Engineer: What surface does this nanobody cover on its target, a lipocalin family protein from a Kofleriaceae bacterium?

Target: MSRLVRFAVAAALTPLALTAAACGDDPSPLLGVWQVTAHTANPAGCDAEGPAVAEPPFIKFIEGEFFGQEFVERVDCTSATMCDEGGNLFGELYTEDIPNGLRSSIYASSGDSTACVLSGSRADATIVNGVLRIEKRSYASGTLAGVTCEPETAEAMLATLPCVELEVTTGTKVD

Starting nanobody: DVQLVESGGGLVQPGGSLRLSCAASESISGWPKLAWYRQGPGEQRELVAVIFGTGITFTADSVKGRFTISRDNAKNMVYLLMSNLRPEDTAVYYCNRLGGEPWGQGTQVTVSS

Modelled complex:
């Protein structure tokens, strides 16, 4: 009697020490300079793309690490060779592996347990057939009472928060 | 000329807490990254925690769960909340824009057993 046993070799990692991107896509296909071909924003919700809005002409993804925890940072560029490599204040930081790409997540809270606003954003950067697509969804509650008013609460409740804005960016690799 | 002034250090017993503060001479709201470093007796300066403009943080394993970096752009301040302090946390603590000049004078934290 034979039994086929497959073992997935999983690196014994802390939850944030190595992203699947660091293990599975080293180097990440996102890295490098992309020419932005479209940017849209729908501030009325997430059910559809909105109209075109202003965009940086180029973006760059740069690898980085702190304490053995690897990430990919998006920075904006004014040309294919002139990028804000020290980082821009609102650049997405990608730490989570997703199908065909990486995810950046931010969670926040404002107020206290009697009047709390929870918010978050999630940007999914994917490459399909050589085309970069970044879908950034922003989430926000109304004013809540009776909750622990901390970013961790926003993270735990993200699936129940209203999605209030969808931004979409597309691009092609510069090489 | 950017100046950084650390404060909030002191003598504390093991298991105690301190909040370190860093005041910058110019607005930090446009600074993409800020960090805390420390230097123990006879040691090299080491990175302890990093915070990005978005609020995402990274923390050294030796202090994870005990130290929390935060920033308040409106008050032009960076903080390090330290809890469950241990004698090995004894050091001069510095804030910085990540890896370069200028450095402040730092603030001494002493955890005496």
């Amino acid at each position: 009697m034979s039994r086929l046993v497959r073992f997935a070799v999983a690196a014994a990692l802390t939850p944030l020490a190595l992203t699947a991107a660091a293990c599975g896509d080293d180097p990440s296909p996102l890295l490098g300079v992309w020419q932005v071909t479209a940017h849209t924003a729908n501030p009325a919700g997430c059910d559809a793309e909105g109209p075109a809005v202003a965009e940086p002409p180029f973006i760059k993804f740069i690898e980085g690490e702190f304490f053995g925890q690897e990430f990919v940072e998006r920075v904006d560029c004014t040309s294919a060779t002139m990028c804000d490599e020290g980082g821009n204040l609102f650049g997405e930081l990608y730490t989570e592996d997703i199908p065909n790409g990486l995810r950046s997540s931010i969670y926040a809270s404002s107020g206290d347990s009697t009047a709390c606003v929870l918010s978050g954003s999630r940007a999914d950067a994917t490459i399909v057939n050589g085309v970069l697509r970044i879908e950034k969804r922003s989430y926000a509650s109304g004013t809540l009472a009776g909750v622990t008013c901390e970013p961790e609460t926003a993270e735990a409740m993200l699936a129940t928060l209203p999605c209030v804005e969808l931004e979409v960016t597309t691009g092609t690799k510069v090489d | 000329d950017v100046q950084l002034v650390e404060s909030g250090g002191g003598l504390v017993q093991p298991g105690g807490s301190l909040r370190l503060s860093c005041a910058a001479s110019e607005s930090i709201s446009g600074w993409p990254k800020l960090a805390w470093y420390r230097q123990g007796p006879g040691e090299q300066r080491e990175l302890v925690a990093v915070i990005f403009g978005t609020g995402i943080t990274f923390t050294a394993d030796s202090v994870k769960g005990r130290f929390t970096i935060s920033r308040d752009n409106a008050k032009n301040m960076v903080y390090l909340l330290m809890s469950n302090l241990r004698p090995e946390d004894t050091a001069v603590y510095y804030c910085n824009r990540l890896g370069g000049e200028p450095w402040g004078q730092g603030t001494q934290v002493t955890v005496s057993s």

Analyst: A largely hydrophobic patch, including the target's Phe66, Phe71, Leu93 and Ile106 on strands and Phe67 on a loop. Beside it lie acidic Glu73 and a loop running from Gly86 to Gly91. Numbering is sequential along each chain, with no antibody scheme. Nothing here is measured; every structure and effect on binding is a prediction.

Engineer: Each mutant is compared with the reference, the best design so far. Does threonine 54 to serine, in CDR2, strengthen binding?

Analyst: No, predicted binding stays about the same, so the reference stands. Threonine rests against the target's Phe90 and Ile106, while serine, a methyl group smaller, keeps only Ile106. The Phe90 contact seems to contribute little.

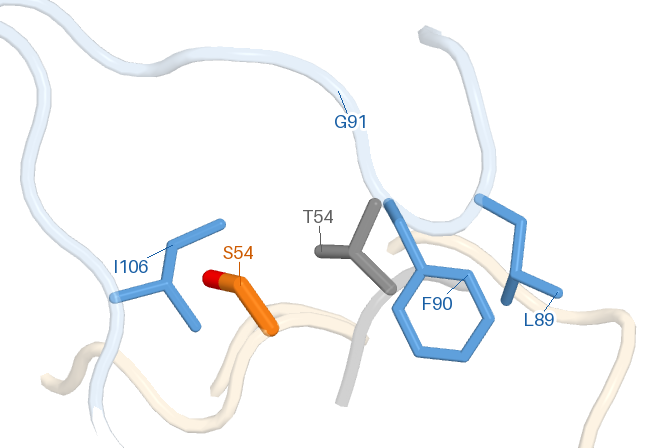
Threonine 54 to serine near the target's Phe90 and Ile106, with the old side chain gray, the new one orange and target residues blue. The close-ups each come from a single predicted structure, whose polar contacts are dashed; the text follows the consensus of the predictions, so the two can differ.

Engineer: Is the serine 29 to arginine mutant, in CDR1, a stronger binder?

Analyst: No, it is predicted to be equivalent and is not kept. Both residues only graze the target's Leu89, and the added charge finds no partner.

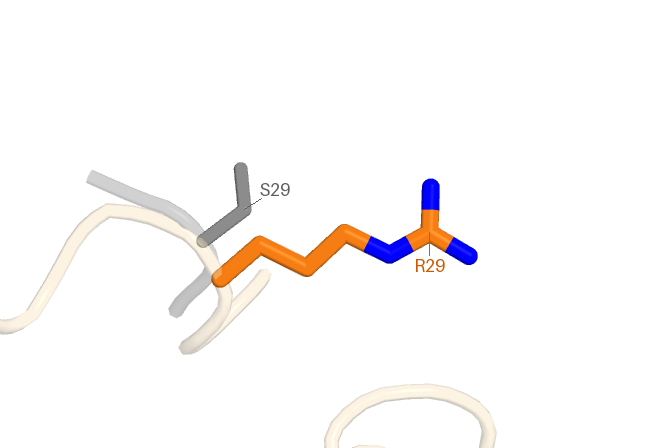
Serine 29 to arginine, with no target residue close enough to draw.

Engineer: I'm tempted to drop lysine 33 to glutamine, also in CDR1. Would I miss a better binder?

Analyst: No, drop it; predicted binding declines sharply. Lysine forms a salt bridge with the target's Glu73 and a hydrogen bond to the Gly86 backbone. With shorter, neutral glutamine, the binder has no reliable placement, which suggests those bonds anchor it.

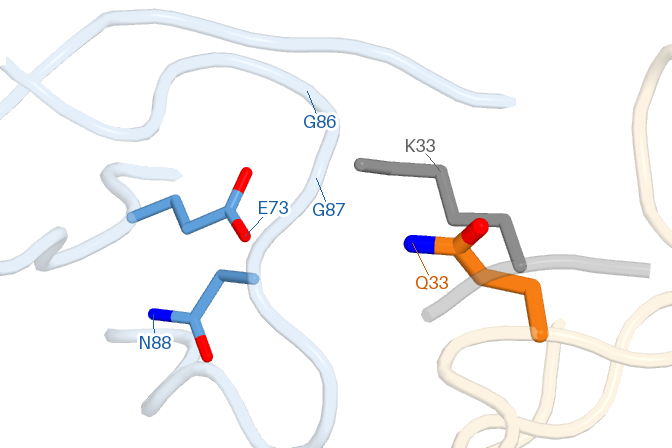
Lysine 33 to glutamine near the target's Glu73 and Gly86.

Engineer: How would you classify threonine 54 to tyrosine?

Analyst: Affinity-enhancing in the prediction, and it becomes the reference. Tyrosine gives up the target's Phe90 but keeps Ile106 and reaches Asn88, Leu89 and Gly91. The binder's Lys33 also gains contact with Phe66. The broad ring probably covers loop surface that threonine is too small to reach.

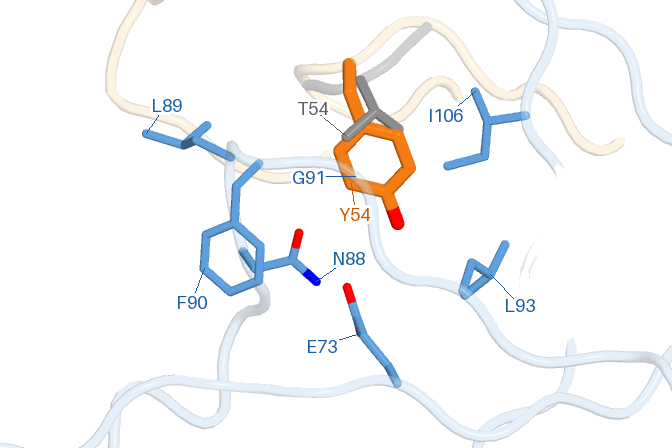
Threonine 54 to tyrosine among the target's Asn88, Leu89, Gly91 and Ile106.

Engineer: If we introduce tryptophan 31 to isoleucine in CDR1, should we expect improvement?

Analyst: Yes, stronger binding is expected, so the reference now carries Ile31 along with Tyr54. Either residue merely brushes the target's Leu89, and the contacts don't explain the gain.

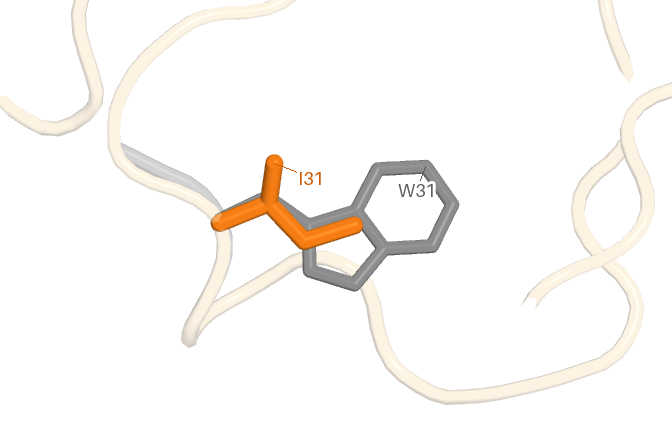
Tryptophan 31 to isoleucine, with no target residue near enough to show.

Engineer: Is phenylalanine 58 to isoleucine, in CDR2, predicted to improve on that reference?

Analyst: No, it is a large step backward. Phenylalanine nestles among the target's Phe66, Phe67, Gln69, Phe71 and Leu93. Isoleucine loses Gln69 and Leu93, although the binder's Tyr54 picks up Phe90. A smaller, branched side chain apparently cannot fill this aromatic site as a flat ring does.

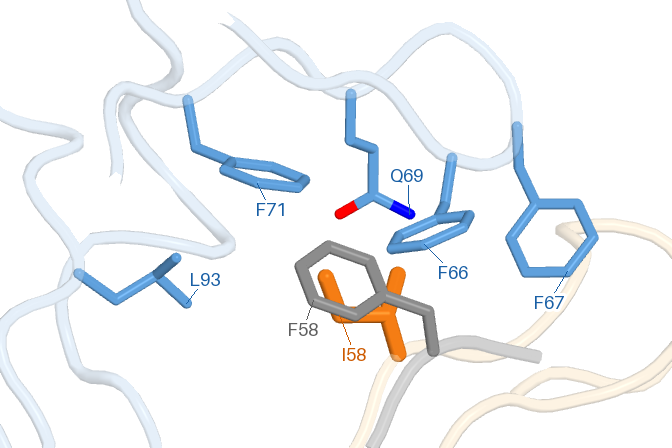
Phenylalanine 58 to isoleucine amid the target's Phe66, Phe67, Gln69, Phe71 and Leu93.

Engineer: Does threonine 59 to tyrosine, next door, strengthen binding?

Analyst: No, predicted binding gets much weaker. Threonine only skims the target's Phe67, and tyrosine adds just a glancing contact with Gln69. Meanwhile the binder's Tyr54 loses the target's Leu93, which it touches in the current reference. The added bulk may disturb how CDR2 sits.

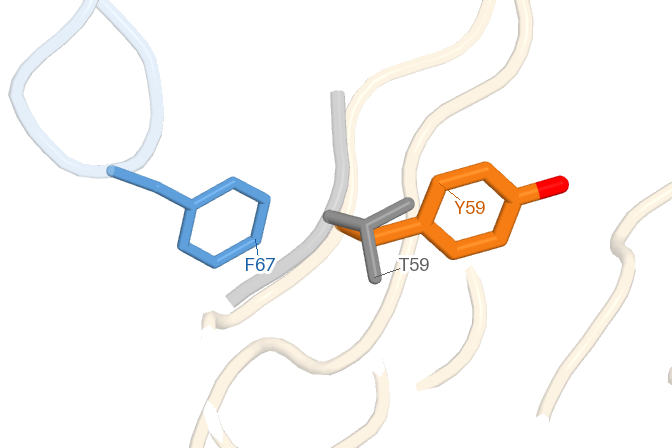
Threonine 59 to tyrosine beside the target's Phe67.

Engineer: Is the lysine 33 to methionine mutant stronger than the reference?

Analyst: No, it is predicted to be far weaker. Methionine resembles lysine's greasy stem, which lies against the target's Phe66, but lacks the charged tip that bonds to Glu73 and Gly86. As with glutamine, no dependable binding arrangement emerges, again pointing to the charge.

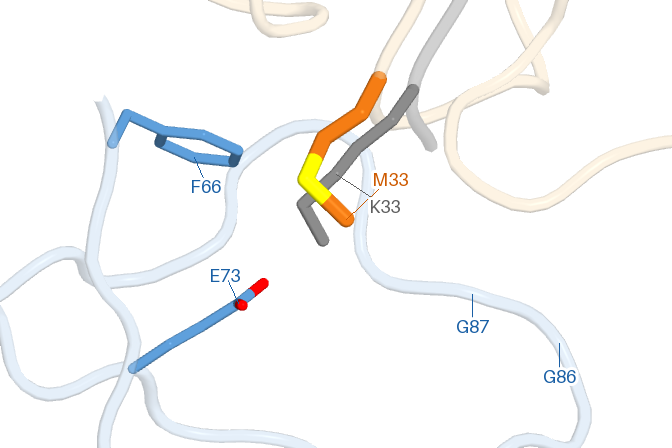
Lysine 33 to methionine near the target's Phe66, Glu73 and Gly86.

Engineer: Would skipping proline 32 to arginine, in CDR1, mean missing a better binder?

Analyst: No, the modelled binding falls steeply. In the reference, proline sits against the target's Gly86 and Gly87. Arginine touches Gly86 and Leu89 and forms a hydrogen bond to the Gly87 backbone. However, the binder's Lys33 loses Phe66, and its Tyr54 loses Asn88 and Leu93. The new bond seems to come at the expense of the surrounding fit.

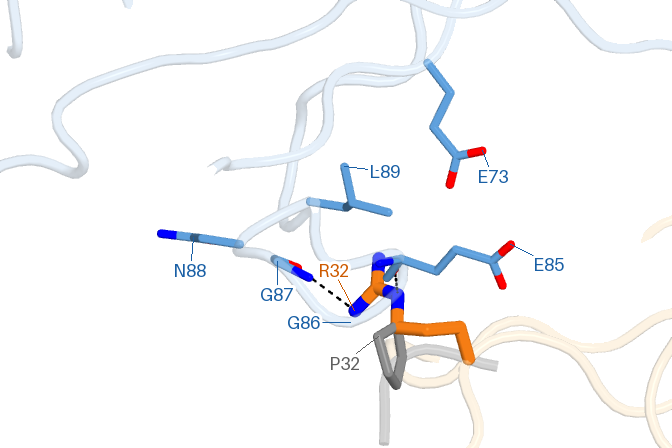
Proline 32 to arginine along the target's Gly86, Gly87 and Leu89.

Engineer: Does threonine 59 to phenylalanine enhance affinity, reduce it or leave it alone?

Analyst: It greatly reduces predicted affinity. Like tyrosine, the ring hardly meets the target's Phe67 and Gln69. The binder's Pro32 gains Leu89, but its Tyr54 exchanges Asn88, Leu89 and Leu93 for Phe90. Both rings fare badly here, which implicates bulk or the loss of threonine more than tyrosine's hydroxyl.

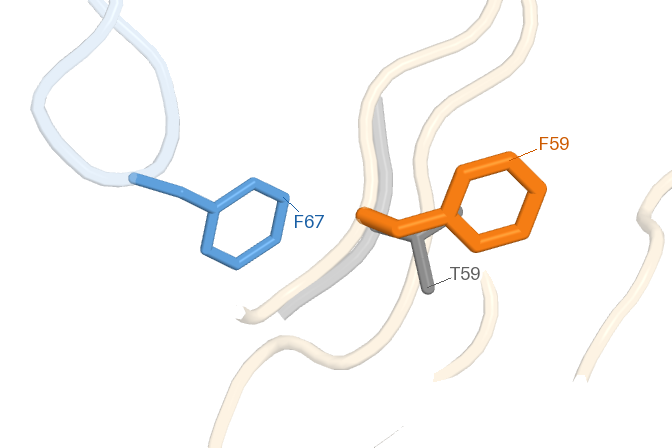
Threonine 59 to phenylalanine beside the target's Phe67.

Engineer: Should we expect improvement from leucine 98 to lysine, in CDR3?

Analyst: No, expect a large decline. Leucine leans on the target's Phe66, whereas the lysine mutant cannot be placed with confidence. Burying a charge against that hydrophobic patch is probably costly.

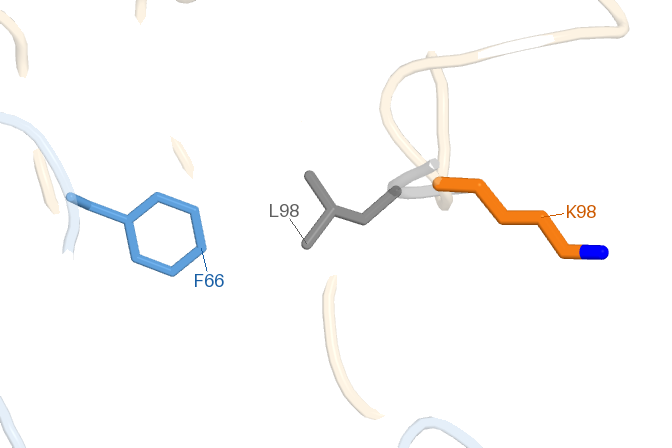
Leucine 98 to lysine next to the target's Phe66.

Engineer: Is proline 32 to valine an advance on the reference?

Analyst: No, it is predicted to be a major setback. Valine keeps the target's Gly87 and trades Gly86 for Asn88 and Leu89. As with arginine, the binder's Lys33 loses Phe66 and its Tyr54 loses Asn88. Since two such different replacements do this, proline's rigid ring may hold CDR1 in shape beside the lysine.

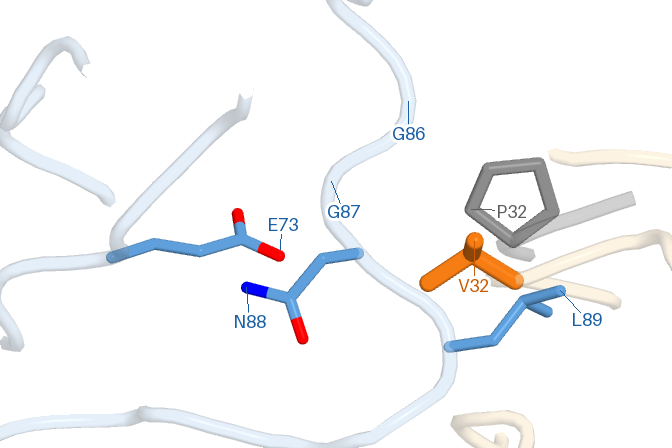
Proline 32 to valine along the target's Gly86, Gly87, Asn88 and Leu89.

Engineer: Does tyrosine 54 to serine tighten binding?

Analyst: No, computed binding weakens greatly. Tyrosine spans the target's Asn88, Leu89, Gly91, Leu93 and Ile106, while serine only grazes Phe7, Leu89, Gly91 and Ile106. The binder's Lys33 loses Phe66 too. Serine matches threonine earlier, presumably because neither offers the ring's coverage.

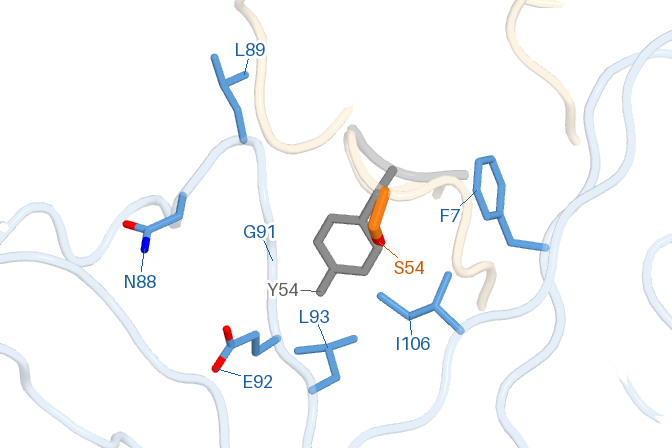
Tyrosine 54 to serine near the target's Phe7, Leu89, Gly91 and Ile106.

Engineer: Is the lysine 33 to tyrosine mutant a stronger binder?

Analyst: No, it is much weaker in the prediction. Tyrosine contacts the target's Phe66 and Leu93 and forms a hydrogen bond to Glu73, but the salt bridge and the Gly86 bond are gone. The binder shifts, and its Tyr54 loses Asn88 and Leu93. A neutral hydrogen bond appears to be no substitute for the charge pair.

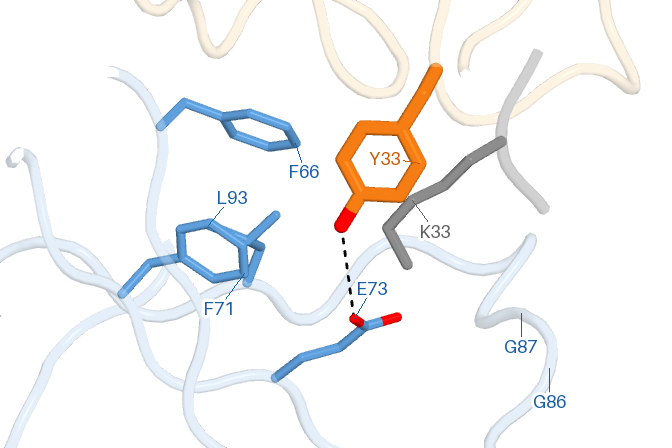
Lysine 33 to tyrosine near the target's Phe66, Glu73, Gly86 and Leu93.

Engineer: If I leave out valine 50 to leucine, in CDR2, do I lose a better binder?

Analyst: No, predicted binding drops markedly. Both residues press on the target's Phe66, but with leucine the binder's Lys33 loses that ring, and its Tyr54 swaps Asn88 for Phe90. The extra carbon may crowd an already snug site.

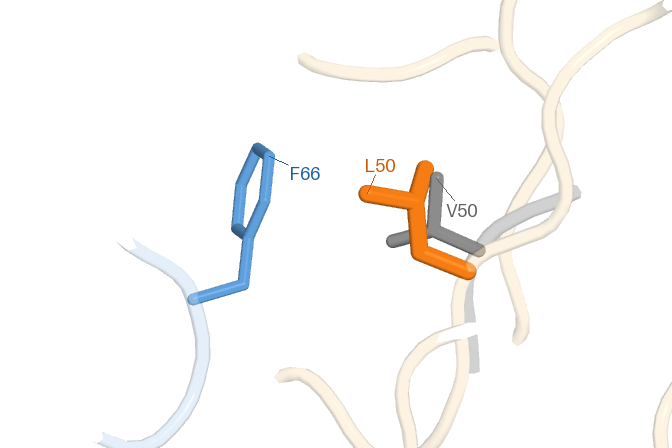
Valine 50 to leucine against the target's Phe66.

Engineer: Which design is best overall?

Analyst: The one combining threonine 54 to tyrosine with tryptophan 31 to isoleucine. It is predicted to bind far better than the starting nanobody, and its interface is modelled with confidence.

Final nanobody: DVQLVESGGGLVQPGGSLRLSCAASESISGIPKLAWYRQGPGEQRELVAVIFGYGITFTADSVKGRFTISRDNAKNMVYLLMSNLRPEDTAVYYCNRLGGEPWGQGTQVTVSS

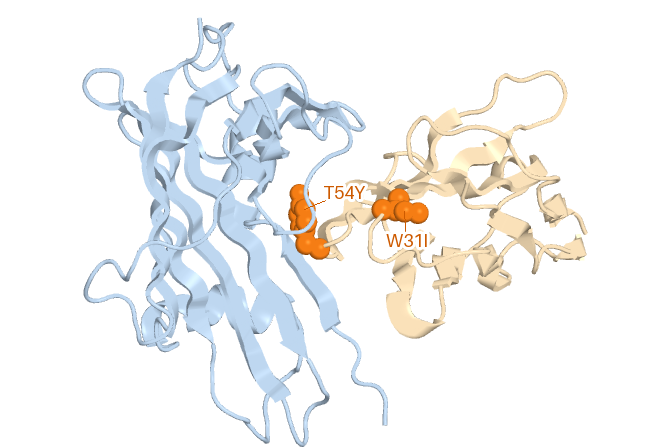
The final complex, with the target pale blue, the binder pale orange and the changed side chains, Ile31 and Tyr54, as orange spheres.

Engineer: So what does this target want from a binder?

Analyst: The predictions favor close hydrophobic packing around the target's Phe66, with a charged anchor beside it. On the binder, that means aromatic Phe58, compact Val50 and nonpolar Leu98, plus Lys33 pairing with the target's Glu73 and rigid Pro32 against the glycines. A large ring at binder position 54 is favored for bridging the target's loop and Ile106. Isoleucine is preferred to tryptophan at 31, for unclear reasons. The binder's Leu47, Phe52, Ile56 and Ala60 also make hydrophobic contacts, though no mutant tests them.

The predictions argue against neutralizing 33, replacing the proline at 32, shrinking 54 or 58, enlarging 50, putting a ring at 59 or bringing a charge to 98. Even a new hydrogen bond seems a poor trade when it unsettles the neighboring packing.